# Swapping residues in an antibody against a Hahella methyltransferase

The target is ribosomal RNA small subunit methyltransferase D from Hahella.

Target sequence: MRHKGKSAPELGQLRIIGGSHRGRKLTFPALDGVRPTPDRVRETLFNWLMPIFPGPRCLDVFCGSGALGLEALSRGAADVTFIDQSPVIASHLKSQIQLLRADNASVASADALSWLRAASPNKPWEVVFLDPPFRKEFLAPALQILAERRLLAANAYVYIEAEVELNPLPLPPGWAISRHKTAGQVQYALCLVRQPD

Starting antibody Fv, numbered sequentially along each chain: VH: QVQLQQSDAELVKPGASVKISCKASGYLFTGYAIHWAKQKPEQGLEWIGYINPNNGETKYNEKFKGKATLTADKSSSTAYMQLNSLTSEDSAVYFCKRVLLAHWGQGTTLTVSS VL: DIQMTQSPASLSVSVGETVTITCRASENIGSRLAWYQQKQGKSPQLLVYAASKLEDGVPSRFSGSGSGTQYSLKINSLQSEDFGSYYCQHDGGGPWTFGGGTRLEIK

Computed backbone of the complex, before any changes:
């Protein structure tokens, strides 16, 4: 993937589908590898999550455009933490959160694995979105850190987007796939976390 | 650097068993399935099955059920394939390969000869 | 069970020529197809994944195309190091199914 360099960044658009910000159009930097989860997939995911919204604490790891975390925010997440390594993405997402006047969202410009290894939340996360860059070997280590550091509530949900060739998904022991869908080159999985006694 | 290092060539008699190893390094071993394939001389590749080293789950090509047994040892980051009741039809090069990896193990040549 | 039919089985061509190898799947595989090169006595090496995405480090003279049930690997301006065998593979994460292979002989 070649960086184009000196061109002014183009902005992509995303639309919030439901919740208090339904219909709002937001923007994101159209950088290589930044592709929001399609509207149809986001709608399906949040239909799956309907029984636990509003109220969950959410984490959007490798957030990119922020489409998943922003939707969670609109649907009444207690709070949303966004993580992306790109300062450009992180800075732009902060401006979009400010446009929404959301006081319960924070953005970290950080390497996601390092951030997860160092995280010390006062309360565990209840919903986590994982949409890492494909074929970069980020998913398995991220799942391992989440499980080993006990960062997740009992019965938390972890949503995964991955390339279809990554099969079986590298789920920690005791986790179960609750919902799974494949479209083209991408698989989408909602996983239920179970911690050992 | 990701590497899959397979055990050395084997020469065995018909009716014996053999265990071929595939030692992984340079990545999180438990995060990725290991697949195995067979290639007879001047012939194509044939999928044998995979093992998920995280939980020991396996899936086999029906043709190889009862012939091949796949295992993994997390502590040594090594996958194994045992082949039973060997015949001359089992003479081949056997490869391991991780999902999403650009290259395969170097291959293990098995010769079954009386 | 998905079957991959690869053609031709062998091909003799000169350096500098353009070569096309094809694979037909028994059903729609959604572009979940890989191409490998295998030199004599060596393990296979990945060239293309997801039907059309070139693996890092693979020369740009290689390209993959196709969708549904029909796929192709094209080698433009063949080089002497390109001889060997080529295989397609349905790679949806397993089970794997390979094409029968194409032996590419240069001369």
């Amino acid at each position: 993937m070649r960086h184009k360099g000196k061109s002014a960044p183009e902005l992509g658009q995303l639309r919030i589908i439901g919740g208090s910000h339904r219909g709002r159009k937001l923007t994101f930097p159209a950088l290589d590898g930044v592709r929001p989860t399609p509207d149809r997939v986001r709608e399906t995911l949040f239909n799956w999550l309907m029984p636990i919204f509003p109220g969950p604490r959410c984490l959007d790891v490798f957030c990119g455009s922020g489409a998943l975390g922003l939707e969670a925010l609109s649907r009444g997440a207690a709070d949303v933490t966004f993580i992306d390594q790109s300062p450009v993405i992180a800075s732009h997402l902060k401006s979009q959160i400010q446009l929404l006047r959301a006081d319960n969202a924070s953005v970290a410009s950080a390497d996601a694995l390092s951030w997860l290894r160092a995280a010390s939340p006062n309360k565990p996360w209840e919903v986590v979105f994982l949409d890492p860059p494909f074929r970069k070997e980020f998913l398995a280590p991220a799942l391992q850190i989440l499980a080993e550091r006990r960062l997740l509530a009992a019965n938390a949900y972890v949503y995964i987007e991955a390339e279809v060739e990554l099969n079986p998904l590298p789920l920690p022991p005791g986790w179960a796939i609750s919902r799974h869908k494949t479209a083209g080159q991408v698989q989408y999985a909602l996983c239920l976390v179970r911690q050992p006694d | 650097q990701v590497q899959l290092q397979q055990s050395d060539a084997e020469l065995v008699k018909p009716g014996a068993s053999v265990k071929i190893s595939c030692k992984a390094s340079g990545y999180l071993f438990t995060g990725y399935a290991i697949h195995w394939a067979k290639q007879k001389p001047e012939q194509g590749l044939e999928w044998i099955g995979y093992i998920n080293p995280n939980n020991g789950e396996t899936k086999y090509n029906e043709k190889f059920k009862g012939k091949a047994t796949l295992t993994a040892d997390k502590s040594s980051s090594t996958a194994y394939m045992q082949l039973n009741s060997l015949t001359s039809e089992d003479s081949a090069v056997y490869f391991c390969k991780r999902v999403l990896l650009a290259h395969w193990g170097q291959g293990t040549t098995l010769t079954v000869s009386s | 069970d998905i079957q991959m039919t690869q053609s031709p089985a062998s091909l003799s061509v000169s350096v500098g020529e353009t070569v096309t190898i094809t694979c037909r799947a028994s059903e729609n595989i959604g572009s979940r197809l890989a191409w490998y090169q295998q030199k004599q006595g060596k393990s296979p090496q990945l060239l293309v994944y997801a039907a059309s995405k070139l693996e890092d480090g693979v020369p740009s003279r290689f390209s993959g195309s196709g969708s549904g049930t029909q796929y192709s690997l094209k080698i433009n301006s063949l080089q002497s190091e390109d001889f060997g065998s080529y295989y397609c593979q349905h790679d949806g994460g397993g089970p794997w199914t390979f094409g029968g292979g194409t032996r590419l002989e240069i001369k």

All structures and outcomes here were predicted by computation, and none was measured in an experiment.

## 1. VH N54M

VH N54, in CDR-H2, hydrogen-bonded to the backbone of target L171. The N54M mutant was predicted to bind more weakly than the starting design. It could not be placed reliably on the target. Methionine cannot make the amide's hydrogen bond, and perhaps nothing compensated in this background.

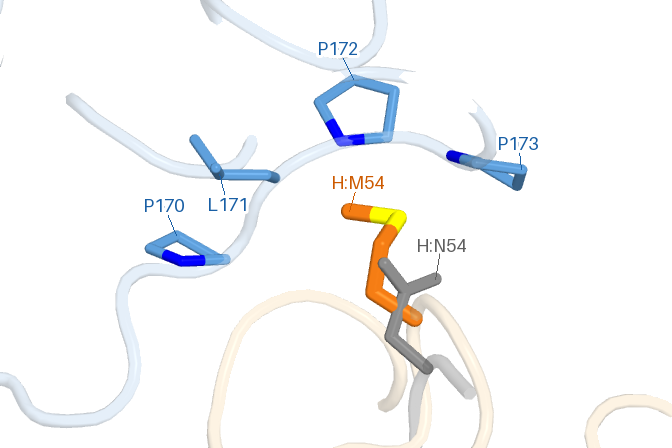
VH N54M beside target P170, L171, P172 and P173, with the old side chain gray, the new one orange and the target blue. These views use one predicted model apiece and draw its polar contacts as dashes; the text counts only contacts that most of the models share.

## 2. VH Y27R

VH Y27, in CDR-H1, grazed target E137. Introducing Y27R decreased the predicted affinity. Arginine might have paired with the glutamate, but the complex was too uncertain to show this or explain the loss.

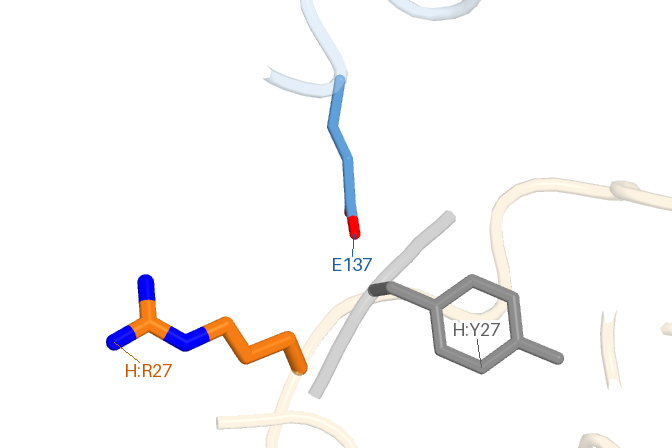
VH Y27R near target E137, laid onto the earlier design's pose.

## 3. VH L28F

VH L28, in CDR-H1, rested against the target helix at A140 and Q144. Compared with the starting design, L28F was predicted to bind worse. No dependable binding mode emerged, leaving the ring's fit unclear.

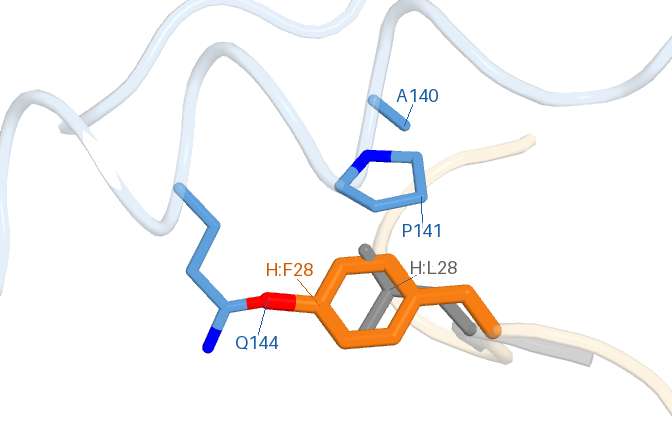
VH L28F beside target A140, P141 and Q144.

## 4. VL W96H

VL W96, in CDR-L3, had no consistent contact with the target. Predicted binding of the W96H mutant was weaker than that of the starting design. Its placement was uncertain, and contacts offered no explanation.

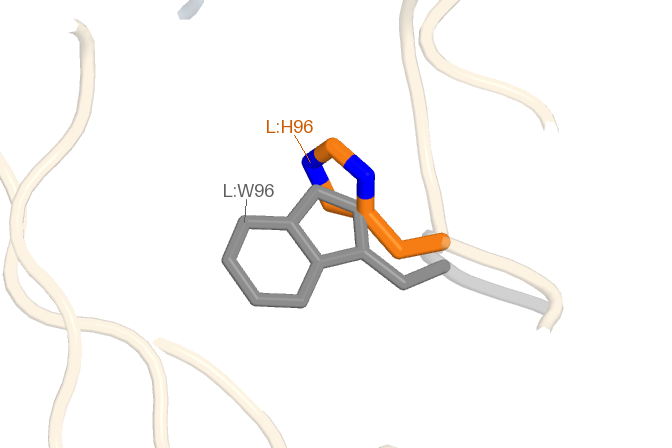
VL W96H laid onto the earlier design's pose, with no target residue close enough to draw.

## 5. VH N54M and VL D91N

The swap at VH N54, which bonded to the target L171 backbone, was paired with one at VL D91, which lay against target E165 from CDR-L3. Together they greatly increased the predicted affinity, and this mutant became the working design.

VH M54 packed against target P170 and P172, while VL N91 only brushed target V164 and E165. VH H35 and N52 gained hydrogen bonds to the backbone of target N167 and L169, respectively, and VH A33 met target P168, though CDR-H1 lost some helix contact.

Since N54M alone had fared worse, D91N made the difference in this pairing. Removing a negative charge beside target E165 plausibly relieved repulsion and let the methionine settle against the prolines.

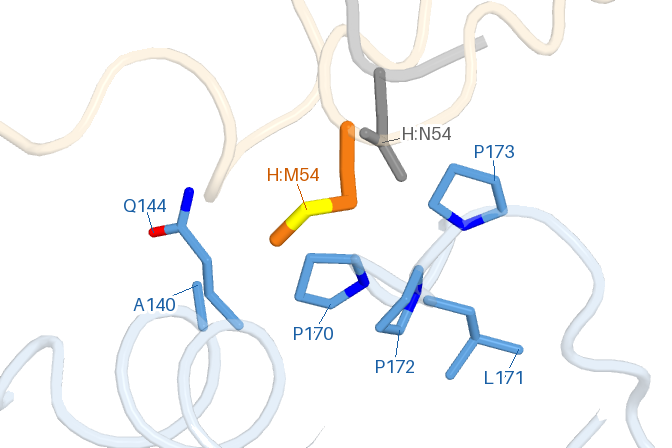
VH N54M with target A140, Q144 and P170 to P173.

## 6. VH A33L, N52E and L100R

VH A33 and N52 both touched target P168, and N52 also bonded to the target L169 backbone. VH L100, in CDR-H3, lay against target E163, E165 and L166. This mutant's predicted binding was far worse than the working design's.

No trustworthy complex resulted. Crowding at target P168, loss of the asparagine's bond or a poorly fitting arginine could each have contributed.

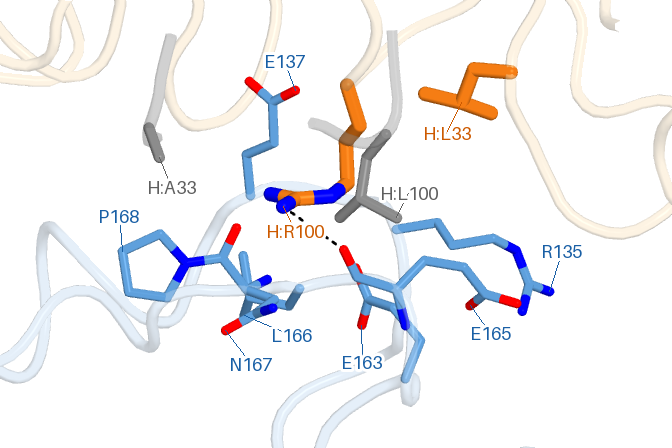
VH L100R and A33L among target R135, E137, E163 and E165 to P168.

## 7. VH L28F, VH Y50L and VL R32K

VH L28 touched target A140 and P141, and VH Y50, in CDR-H2, touched target P168. VL R32, in CDR-L1, lay against target V164 and hydrogen-bonded to target T182 and the G184 backbone. Predicted binding was on par with the working design, which was retained.

VH F28 extended its packing to target Q144 and bonded through its backbone to target E137. VH L50 still met target P168, while VL K32 kept only the V164 contact. Gains at the helix may have offset lost hydrogen bonds.

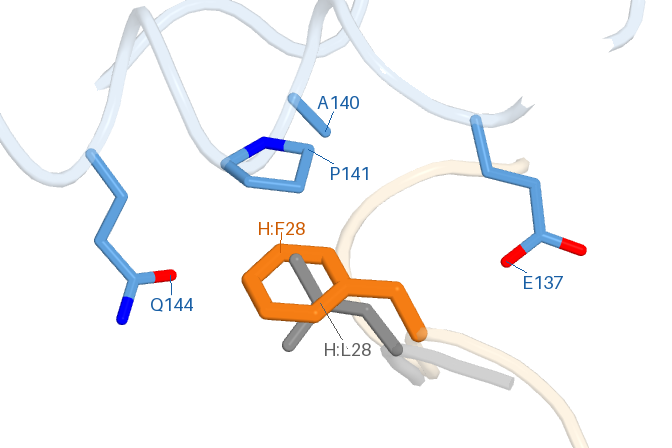
VH L28F with target E137, A140, P141 and Q144.

## 8. VH L28F, VH T58I and VL G92S

VH L28 sat against target A140 and P141, VH T58 in CDR-H2 made no lasting contact, and VL G92 in CDR-L3 skimmed target V164 and N167. These swaps increased the predicted affinity, and all three entered the working design.

VH F28 again covered target A140, P141 and Q144 and bonded to E137. VH I58 stayed clear, and VL S92 just reached target N167. VL R32 gained hydrogen bonds to target H180 and Q187, while bonds elsewhere to N167 and Q185 disappeared. Broader helix coverage may have helped in this background, but no swap was isolated.

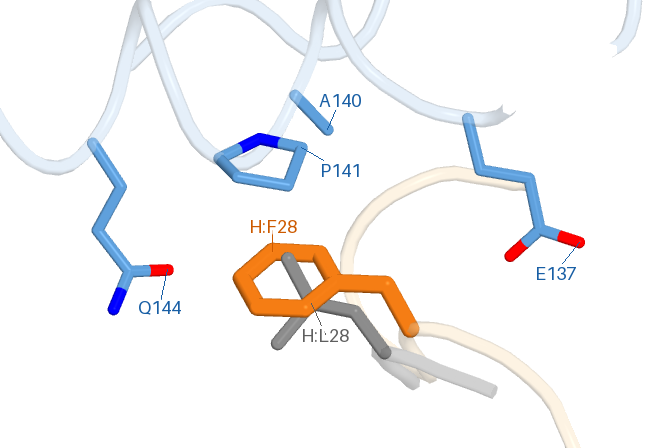
VH L28F beside target E137, A140, P141 and Q144.

## 9. VH E57R, VH L100I and VL S92E

VH E57, in CDR-H2, lightly touched target P168, as VL S92 did target N167. VH L100 contacted target R135, E163, E165 and L166. Against the working design, this mutant was predicted to bind far worse.

VH R57 only grazed target W175, VH I100 lost target R135, and VL E92 made no consistent contact. VL R32 traded its bonds to target H180 and Q187 for one to the G184 backbone. Isoleucine's different branching or renewed negative charge in CDR-L3 may have been responsible.

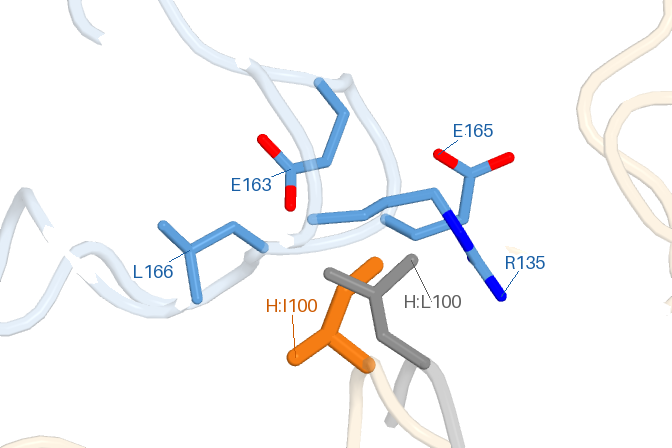
VH L100I with target R135, E163, E165 and L166.

## 10. VH N52K

VH N52 lay against target P168 and hydrogen-bonded to the L169 backbone. The N52K mutant's predicted binding was far weaker than the working design's, and its position on the target was unresolved. As with glutamate in mutant 6, a longer, charged side chain probably suited this close backbone contact poorly.

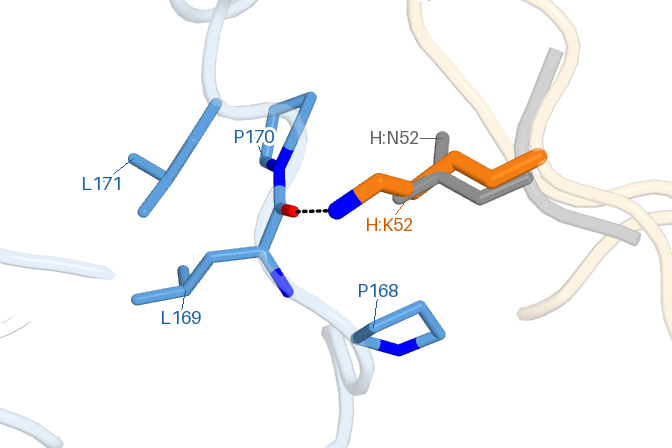
VH N52K beside target P168, L169, P170 and L171.

## 11. VL W96H

VL W96 now pressed against target N167. Introducing W96H increased the predicted affinity, and the swap joined the working design.

Histidine made only slight contact with target N167, so added packing did not explain the gain. The smaller ring may have made room for the target loop in this version of the interface. Comparison with mutant 4 shows how a swap's predicted effect can reverse once other residues change.

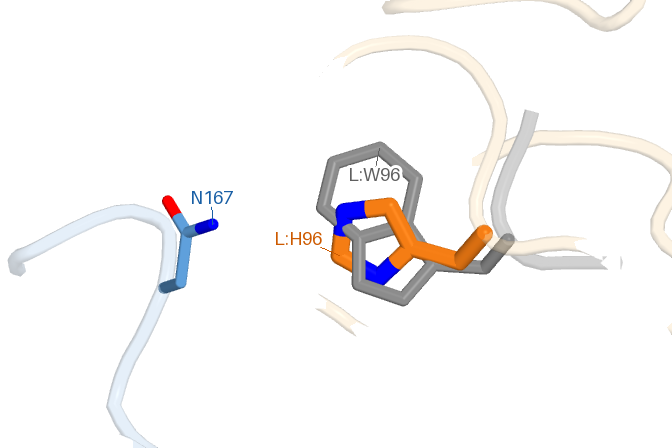
VL W96H beside target N167.

## 12. VH R98G and VL R32K

VH R98, in CDR-H3, no longer held a steady target contact. VL R32 packed against target V164 and hydrogen-bonded to its backbone and to Q187. The pair's predicted binding was far worse than the working design's.

VL K32 kept the packing but neither bond, and VH G98 remained out of contact. VH L100 and VL A50 lost target E165, and VH T30 lost its bond to target Q144. Lysine may have lacked arginine's reach, and glycine may have loosened CDR-H3.

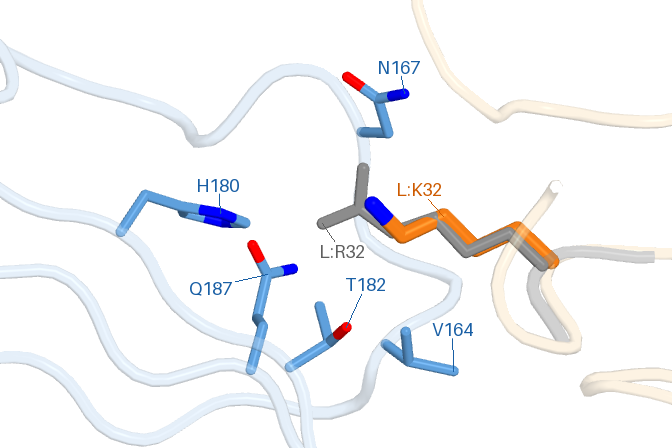
VL R32K with target V164, N167, H180, T182 and Q187.

## 13. VH Y50L, VH R98G and VL R32K

Here the swaps at VH R98, away from the target, and VL R32, bonded to target V164 and Q187, were joined by one at VH Y50, against target P168. Predicted binding was far weaker than the working design's. No reliable arrangement was found, and the previous pair's liabilities probably persisted.

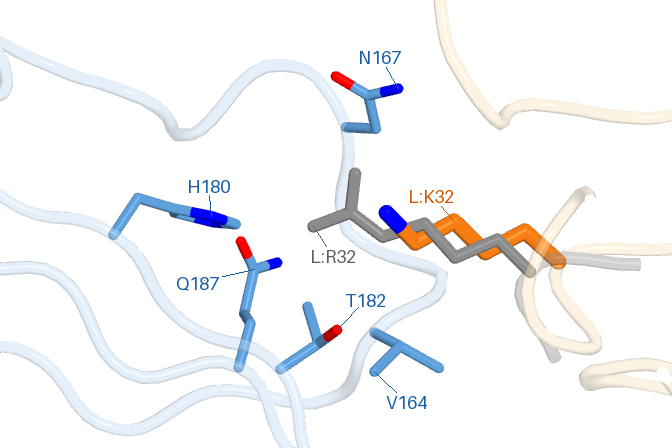
VL R32K near target V164, N167, H180, T182 and Q187.

## 14. VH Y50L

VH Y50 rested against target P168. On its own, Y50L lowered the predicted affinity. Leucine still touched the proline, so the contacts did not reveal why. Aromatic rings often stack well on proline, which may explain tyrosine's advantage.

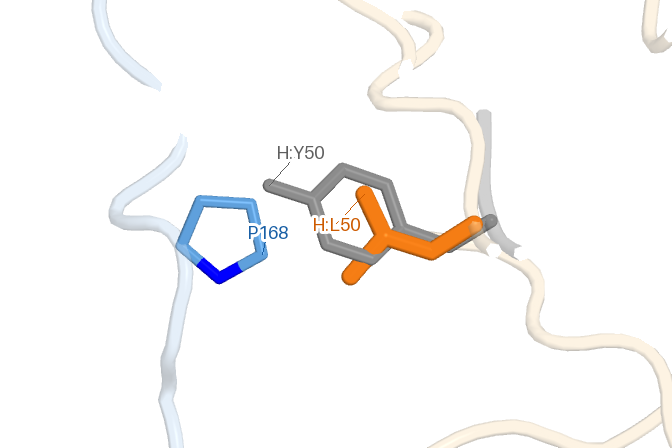
VH Y50L beside target P168.

## 15. VH Y50L and L101G

VH Y50 contacted target P168, while VH L101, in CDR-H3, had no stable target partner. This mutant was predicted to bind far worse than the working design.

VH L50 kept its contact, and VH G101 grazed target R135. VH R98 regained a salt bridge to target E137, but VH F28 and VL R32 lost their bonds to target E137 and V164, respectively. The drop exceeded that for Y50L alone, suggesting that L101 supported the shape of CDR-H3.

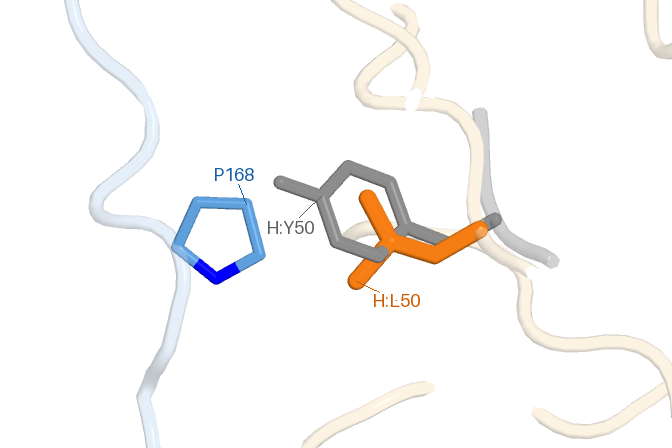
VH Y50L with target P168.

## 16. VL R32Y

VL R32 lay against target V164 and bonded to its backbone and to Q187. The R32Y mutant's predicted binding was weaker than the working design's.

Tyrosine packed against target V164 and T182 but made neither hydrogen bond. The VH R98 salt bridge to target E137 returned, while VH F28 and VL A50 lost backbone bonds. Packing apparently could not replace arginine's multiple hydrogen-bond donors.

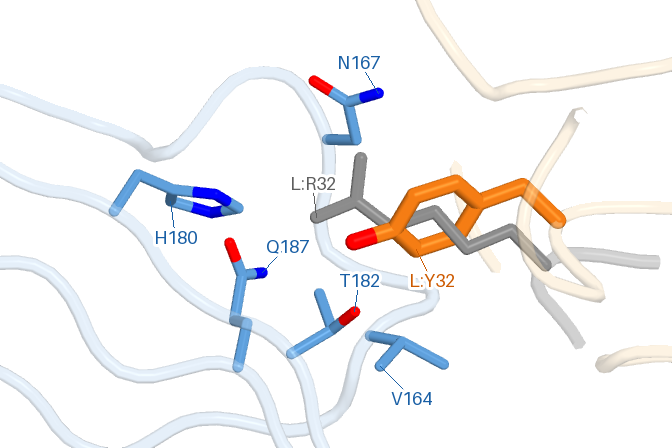
VL R32Y with target V164, N167, H180, T182 and Q187.

## What the predictions favor

Mutant 11 was the best design, with a confidently modelled interface and far stronger predicted binding than the start. It carried VH L28F, N54M and T58I, and VL D91N, G92S and W96H.

Final sequence: VH: QVQLQQSDAELVKPGASVKISCKASGYFFTGYAIHWAKQKPEQGLEWIGYINPMNGEIKYNEKFKGKATLTADKSSSTAYMQLNSLTSEDSAVYFCKRVLLAHWGQGTTLTVSS VL: DIQMTQSPASLSVSVGETVTITCRASENIGSRLAWYQQKQGKSPQLLVYAASKLEDGVPSRFSGSGSGTQYSLKINSLQSEDFGSYYCQHNSGGPHTFGGGTRLEIK

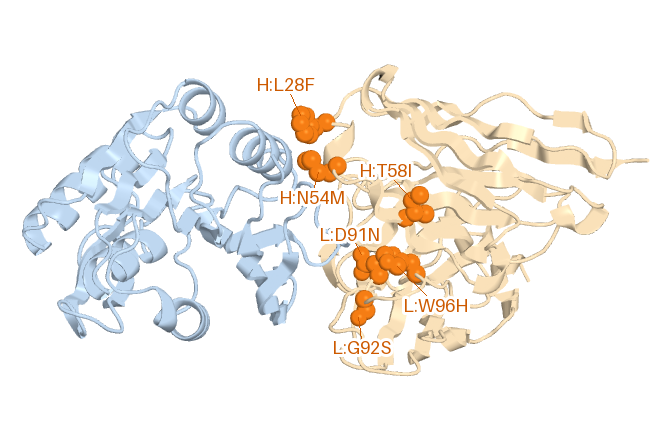
The final complex, with the target pale blue, the binder pale orange and the changed side chains as orange spheres.

The predictions favored a neutral amide at VL 91, which finally hydrogen-bonded with target E165 and N167. With it present, they favored methionine at VH 54 against target P170 to P172 and, later, histidine at VL 96. Phenylalanine at VH 28 covered the target helix, although its benefit, like those of VH I58 and VL S92, was never isolated.

They also favored keeping aromatic VH Y50 against target P168, compact VH N52 at the L169 backbone, and VL R32 bonding to V164 and Q187. Nonpolar VH L100 packed against target R135, E163 and E165, while CDR-L2 held target R135 and Q185.

The modelled results argued against negative charge near target E165, long charged side chains at VH 52, and glycine swaps at VH 98 or 101, though the glycines were tried only alongside other swaps.